# A nanobody against a PPOX class F420-dependent oxidoreductase

A loop glutamate, within reach of several binder side chains, marked this site on a TIGR03668 family PPOX class F420-dependent oxidoreductase from a Chloroflexota bacterium. All structures and binding outcomes here came from computation, not experiment.

Target: MGTANLDIAVIDAGLRRRIARVRVGHFATSEGRIPSVVPVCFVLLGETVYQAIDGKPKSVDPAQLRRVKNVRANPNAALLVDHYVEEWRRLWYVLLRGTARIVDAGTEQRRAIIALRKKYSQYRTTVPLPLDALVIAIDVRQLRHWRASSAGRGRARRPGRPA

Starting nanobody: EVQLVESGGGLVQAGESLRLSCAASGSIIDDASLGWYRQPPGKQREGVAAIFQSGNTIYAESVKGRFAISKANAKNTVYLQMNSLRPEDTAVYYCKVSYGIDEYWGQGTQVTVSS

Modelled complex:
Amino acid sequence: MGTANLDIAVIDAGLRRRIARVRVGHFATSEGRIPSVVPVCFVLLGETVYQAIDGKPKSVDPAQLRRVKNVRANPNAALLVDHYVEEWRRLWYVLLRGTARIVDAGTEQRRAIIALRKKYSQYRTTVPLPLDALVIAIDVRQLRHWRASSAGRGRARRPGRPA
Amino acid sequence: EVQLVESGGGLVQAGESLRLSCAASGSIIDDASLGWYRQPPGKQREGVAAIFQSGNTIYAESVKGRFAISKANAKNTVYLQMNSLRPEDTAVYYCKVSYGIDEYWGQGTQVTVSS
């Protein structure tokens, strides 16, 4: 099992590479009591996760604004990054929790967009991501890393058993 | 490559203060996430304080109100002011700089707090 809850997340190089290889994260927000979870493209820079609002430069439909409204009402957010395969010994996930914020100007916005365009070629081609796209950042405060394999330093819980 | 040099550790009595410094080579601290971590004797390394690229700070509950992280971009240096030190703060303290996908660690500096 490799589950740890820390006041301040420790993202070592191995974990960082694991997170970086995943193409879809599941972004959780709420305005209060009602959760919202959506799939997002993301990039991890330092201890901050970045996503951009839609790949189109045009008007934002109200559903695409939901996560922005939620972040503004309640900055507590999470990103789940996971790996499901039928060989359950290879299962893992990382839950990243932190404080979300809107980034709509400055060097941080540009760095995030450049990194997203580097990770996802589609943001340079079929769904161009403009350099002024609205960005959501999550300053990661806590993480939970679980692996089915006990390789390394922790004890893994078997799939189907409660944590 | 980025090199980090920590200083300011030592032996102090409970209730006293210390200020740790971490000087980074190059001028990357403005675009980086910075943190202080510690490893108490016989325990795993734990986070103490961090300053995100946004300028926002976070502290471990055990040090909140007593420790303060700051940076001086002109000096490419991150600091940890440690006030009201207690024996449980005894540890090797490490600074970390995260820049893009890379991270760099200092060699560590010993802080020992005697009762």

Numbering runs sequentially along each chain, not by an antibody scheme. The glutamate was target E47, met by binder F52, K96 and S98. Each step made replacements in the incumbent, the best binder so far.

## Step 1: N56→A/G100→Y

N56 in CDR2 grazed target R101 and D139, and G100 in CDR3 shared a backbone hydrogen bond with target G46. After the replacements, the binder was predicted to bind more loosely. No reliable pose emerged; tyrosine may have crowded the target loop.

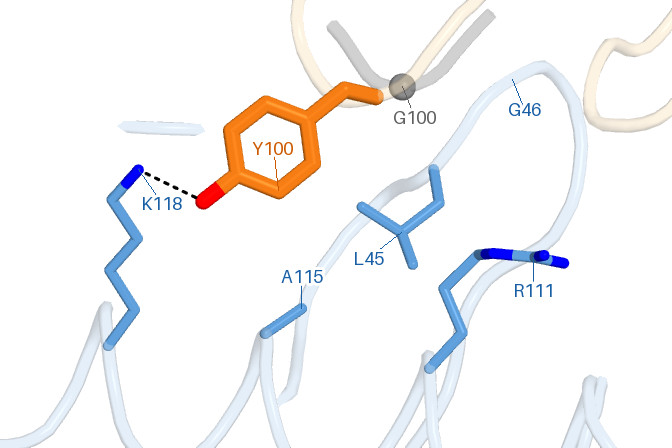
G100→Y near target L45, G46 and R111, with the old side chain gray, the new one orange and target residues blue. These views use one predicted model apiece and draw its polar contacts as dashes; some don't hold up in repeat predictions, and the text doesn't count them.

## Step 2: I58→Q/I101→D

I58 in CDR2 packed against target I8 and R141, while I101 in CDR3 brushed target R16 and L44. When both were replaced, predicted binding went down. The pose was uncertain, but losing nonpolar surface at either position could have been costly.

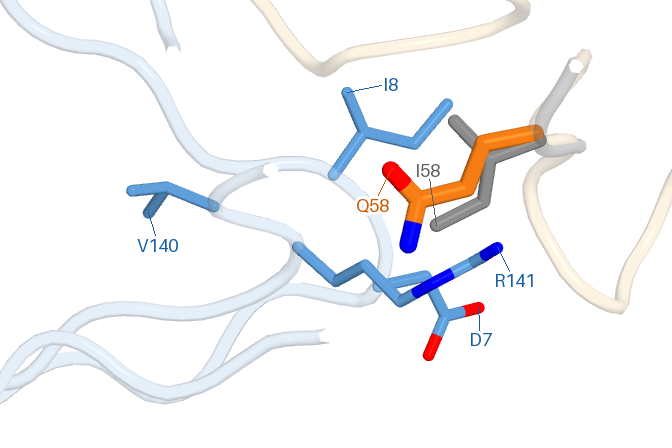
I58→Q, overlaid on the incumbent's pose, near target I8 and R141.

## Step 3: Q53→W/K96→M

Q53 in CDR2 hydrogen-bonded to target Y50. K96 in CDR3 formed a salt bridge with target E47, close to the like-charged R16. With the replacements in place, the model had the binder underperforming the incumbent, without a dependable pose. Methionine could not supply the salt bridge, though tryptophan's bulk was also suspect.

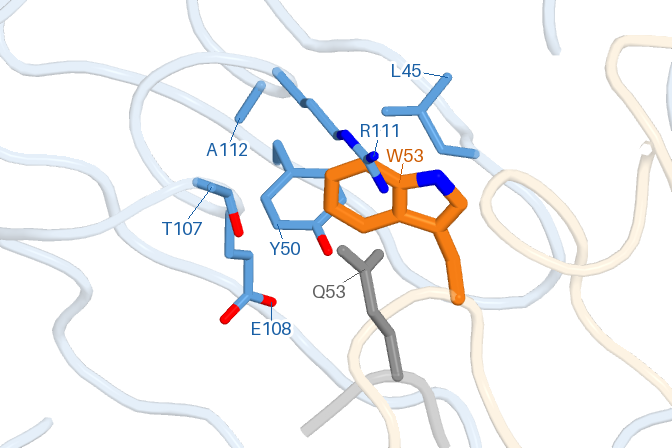
Q53→W near target Y50, E108 and R111.

## Step 4: F52→L/I58→T

F52 in CDR2 lay against target E47, D139 and V140, and I58 against target I8 and R141. After these replacements, the binder was expected to bind less tightly. It could not be placed confidently; both smaller side chains may have left gaps.

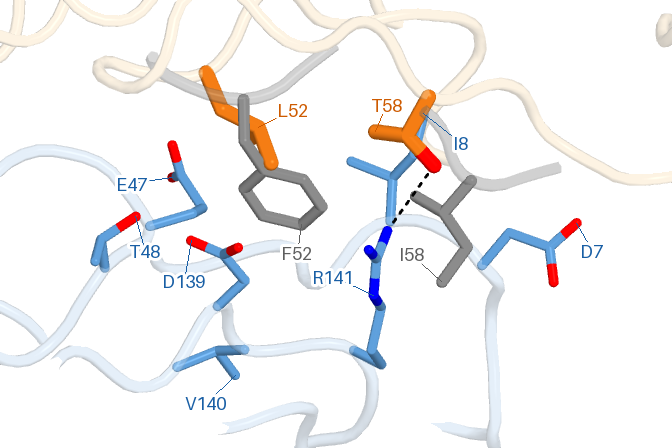
F52→L/I58→T near target I8, E47, D139 and R141.

## Step 5: Q53→P/G100→E

Q53 bonded to target Y50, and G100 to the backbone of target G46. When this pair was applied, predicted binding went up, giving a new incumbent.

P53 merely skimmed target T48, E100 kept the backbone bond, and F52 lost contact with target V140. These contacts did not explain the gain, although proline may have stiffened CDR2 and glutamate may have suited the nearby target R111.

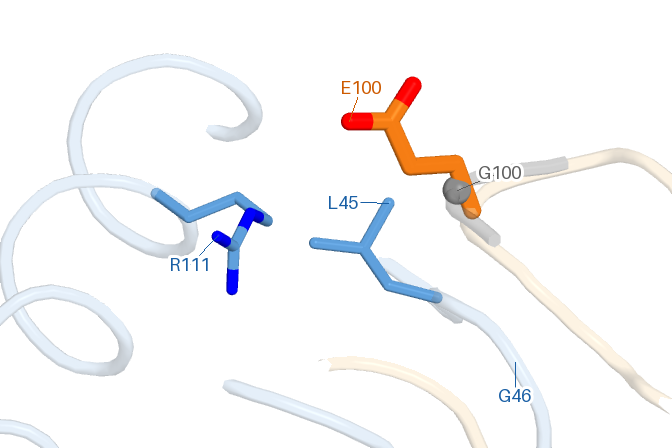
G100→E beside target L45, G46 and R111.

## Step 6: P53→G/Y99→D

P53 lightly touched target T48, as Y99 in CDR3 did target G46 and R111. With both replaced, the binder fell far below the incumbent in predicted binding. No trustworthy pose resulted; a floppier CDR2 or the missing aromatic ring might have been responsible.

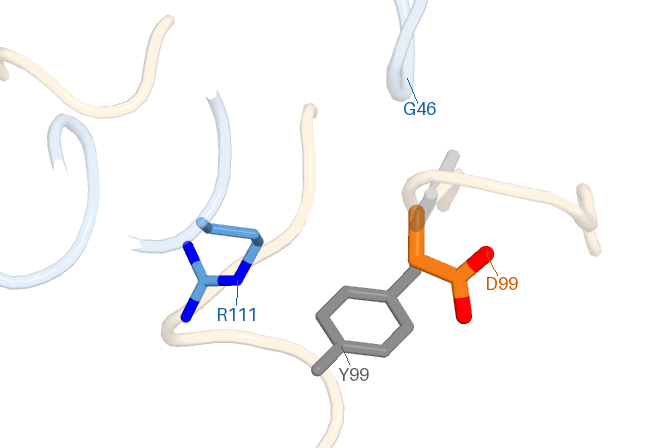
Y99→D, overlaid on the incumbent's pose, near target G46 and R111.

## Step 7: I101→V/E103→M

I101 grazed target R16. E103 in CDR3, initially salt-bridged to that arginine, now only brushed it and target I11, D12 and A13. After the replacements, the binder was predicted to bind tighter and became the incumbent.

V101 remained peripheral, whereas M103 packed against target D12 and A13. Methionine plausibly added packing while removing a negative charge near that aspartate, though valine's share was unknown.

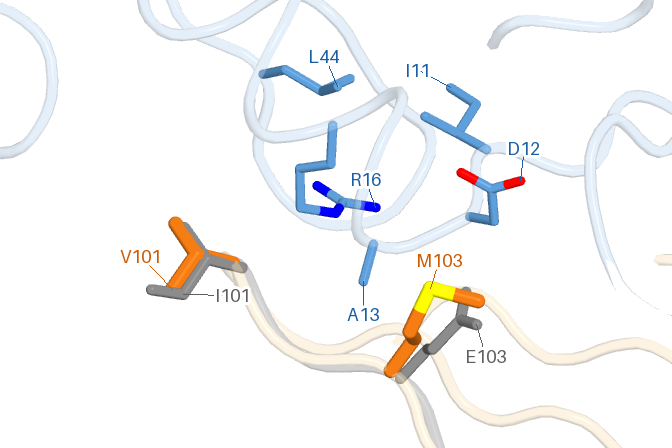
I101→V/E103→M near target D12, A13, R16 and L44.

## Step 8: D31→L/I58→H

D31 in CDR1 formed a salt bridge with target R111, and I58 still rested on target I8 and R141. When both were replaced, computed binding rose, and the pair was carried forward.

L31 spread across the target helix at T107, E108 and R111. H58 kept isoleucine's packing and added a hydrogen bond to target D7, while Y99 gained one to target R111. Broader helix coverage may have outweighed the salt bridge, and histidine's ring perhaps filled space that glutamine and threonine had not.

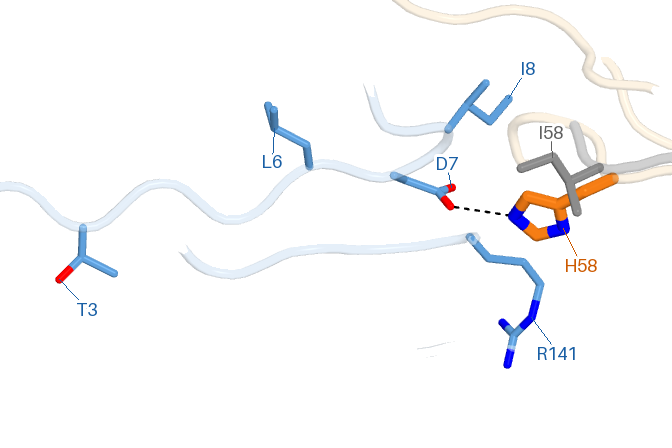
I58→H beside target D7, I8 and R141.

## Step 9: F52→L/Y99→F

F52 packed against target E47, D139 and V140, and Y99 bonded to target R111. With the replacements in place, the binder was predicted to underperform the incumbent badly, and its pose was unresolved. This second loss involving L52 suggested a need for the ring, although tyrosine's hydroxyl had gone too.

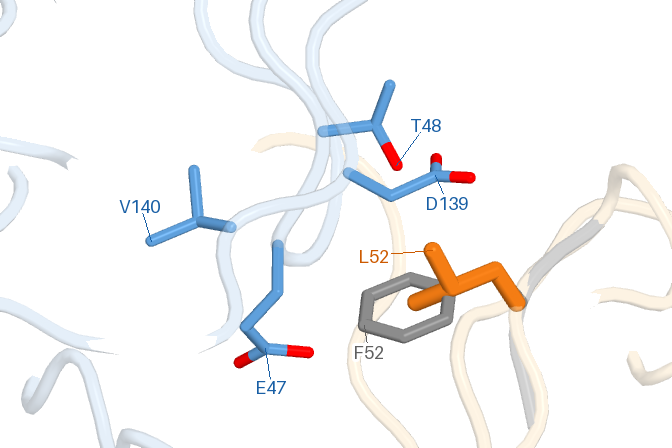
F52→L, overlaid on the incumbent's pose, near target E47, D139 and V140.

## Step 10: L31→D/S54→T

L31 covered target T107, E108 and R111. S54 in CDR2 touched target R101 and hydrogen-bonded to target D139. After the replacements, the binder was expected to bind far more loosely.

D31 regained its salt bridge but left target T107 and E108 uncovered. T54 kept its packing, but both it and binder N56 lost bonds to target D139. Either replacement could have hurt.

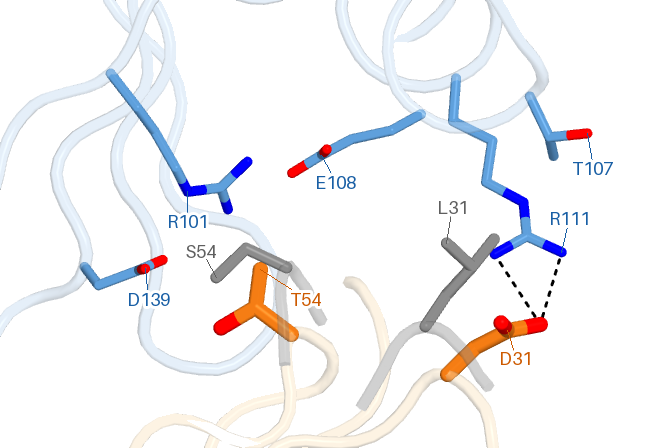
L31→D/S54→T near target R101, E108, R111 and D139.

## Step 11: L31→D/S33→G

L31 lay on the target helix, while S33 in CDR1 packed against target E47 and bonded to its backbone. When both were replaced, predicted binding dropped sharply.

D31 again paired only with target R111, G33 scarcely reached target E47, and Y99 lost its hydrogen bond. The repeated loss suggested that aspartate, perhaps repelled by target E108, suited the helix less than leucine did.

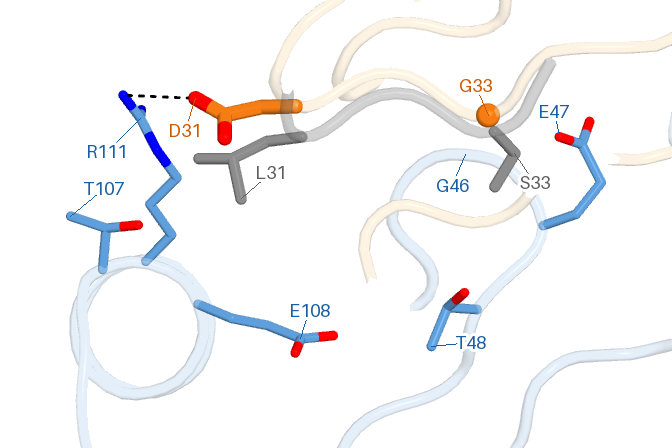
L31→D/S33→G near target E47, E108 and R111.

## Step 12: L31→R/S98→T

L31 sat against the same helix, and S98 in CDR3 touched target G46 and hydrogen-bonded to target E47. With this pair in place, the modelled binder trailed the incumbent by a wide margin.

T98 preserved serine's contacts, whereas R31 lost the wider packing and brought positive charge beside target R111. Repulsion was the likelier, though unisolated, cause.

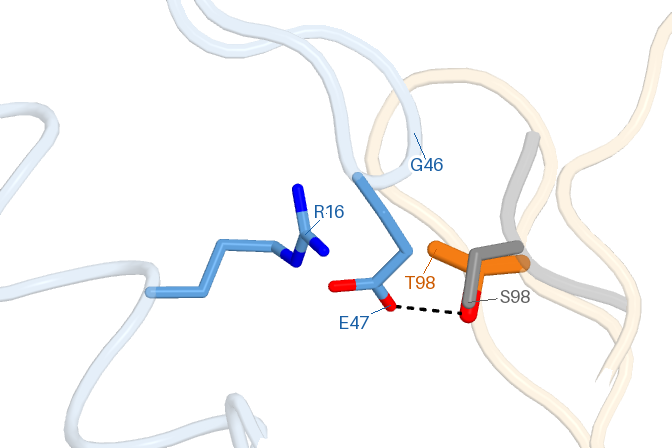
S98→T beside target R16, G46 and E47.

## Step 13: Y59→G/V101→W

Y59 in CDR2 grazed target D7 and I8, and V101 grazed target R16. After the replacements, the binder was predicted to bind more loosely.

G59 still brushed target I8 and W101 reached target L45, but M103 lost contact with target V10. Tryptophan may have displaced CDR3, or glycine loosened the backbone.

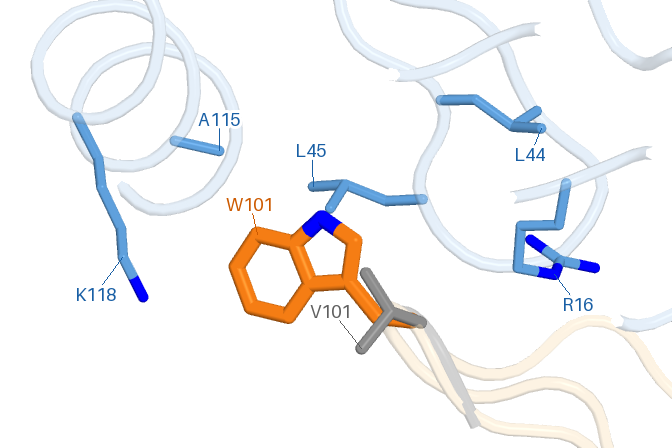
V101→W near target R16, L44 and L45.

## Step 14: S33→Q/Y99→F

S33 bonded to the backbone of target E47, and Y99 to target R111. When both were replaced, computed binding went down. Q33 retained only packing, and F99 hardly met the arginine, suggesting that at least one of the lost hydroxyls mattered.

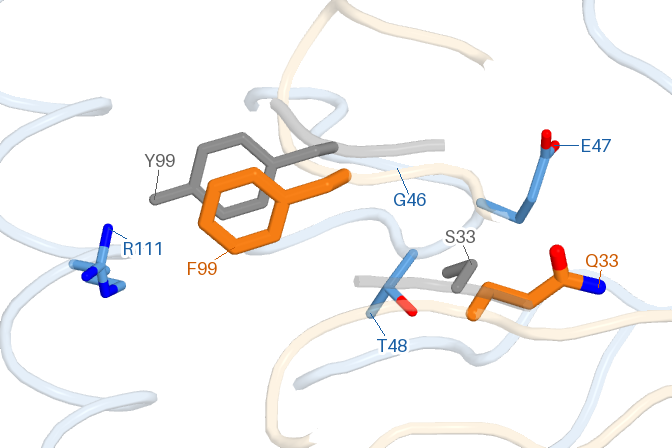
S33→Q/Y99→F near target E47 and R111.

## Step 15: S54→N/S98→Y

S54 contacted target R101 and D139, and S98 nestled against target G46 and E47. With both replaced, the binder was predicted to fall far short of the incumbent. No credible pose remained; either position may have lacked room for a larger side chain.

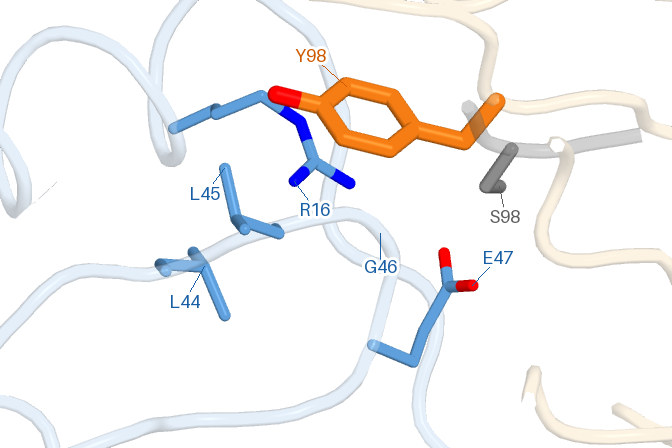
S98→Y near target R16, G46 and E47.

## Step 16: L34→A/Y59→S

L34 in CDR1 had no consistent target contact, and Y59 only skimmed target D7 and I8. After the replacements, the binder was expected to bind tighter and became the incumbent.

A34 remained out of contact, S59 brushed target I8, and N56 lost its bond to target D139. The contacts left this gain unexplained.

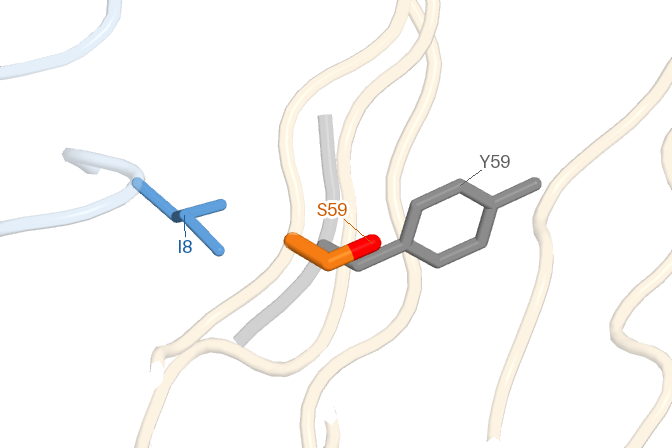
Y59→S near target I8.

## The final design

The best design combined steps 5, 7, 8 and 16. It had a confidently modelled interface and was predicted to bind far better than the start.

Final nanobody: EVQLVESGGGLVQAGESLRLSCAASGSIIDLASAGWYRQPPGKQREGVAAIFPSGNTHSAESVKGRFAISKANAKNTVYLQMNSLRPEDTAVYYCKVSYEVDMYWGQGTQVTVSS

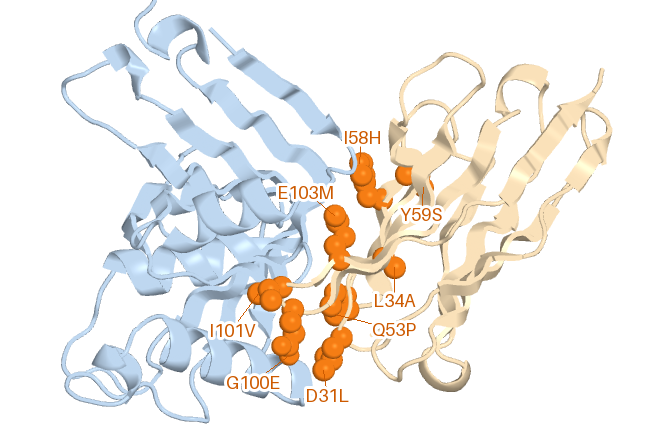
The final complex, with the target pale blue, the binder pale orange and side chains differing from the start as orange spheres.

## What this target wanted

Because replacements came in pairs, individual preferences remained inferences. Around target G46 and E47, the predictions favored small hydroxyls at binder positions 33 and 98, aromatic F52 and positively charged K96. At the target helix, they favored nonpolar L31, with Y99 hydrogen-bonding and E100 ultimately salt-bridging to target R111.

Along the target's N-terminal stretch, H58 supplied both packing and a hydrogen bond, while M103 and framework Y37 and W105 covered target V10. Proline at 53, serine at 54 and compact valine at 101 completed the preferred surface.

The predictions argued against either charge at 31, leucine at 52, loss of the hydroxyls at 33 and 99, and large aromatic replacements at 53, 98, 100 and 101.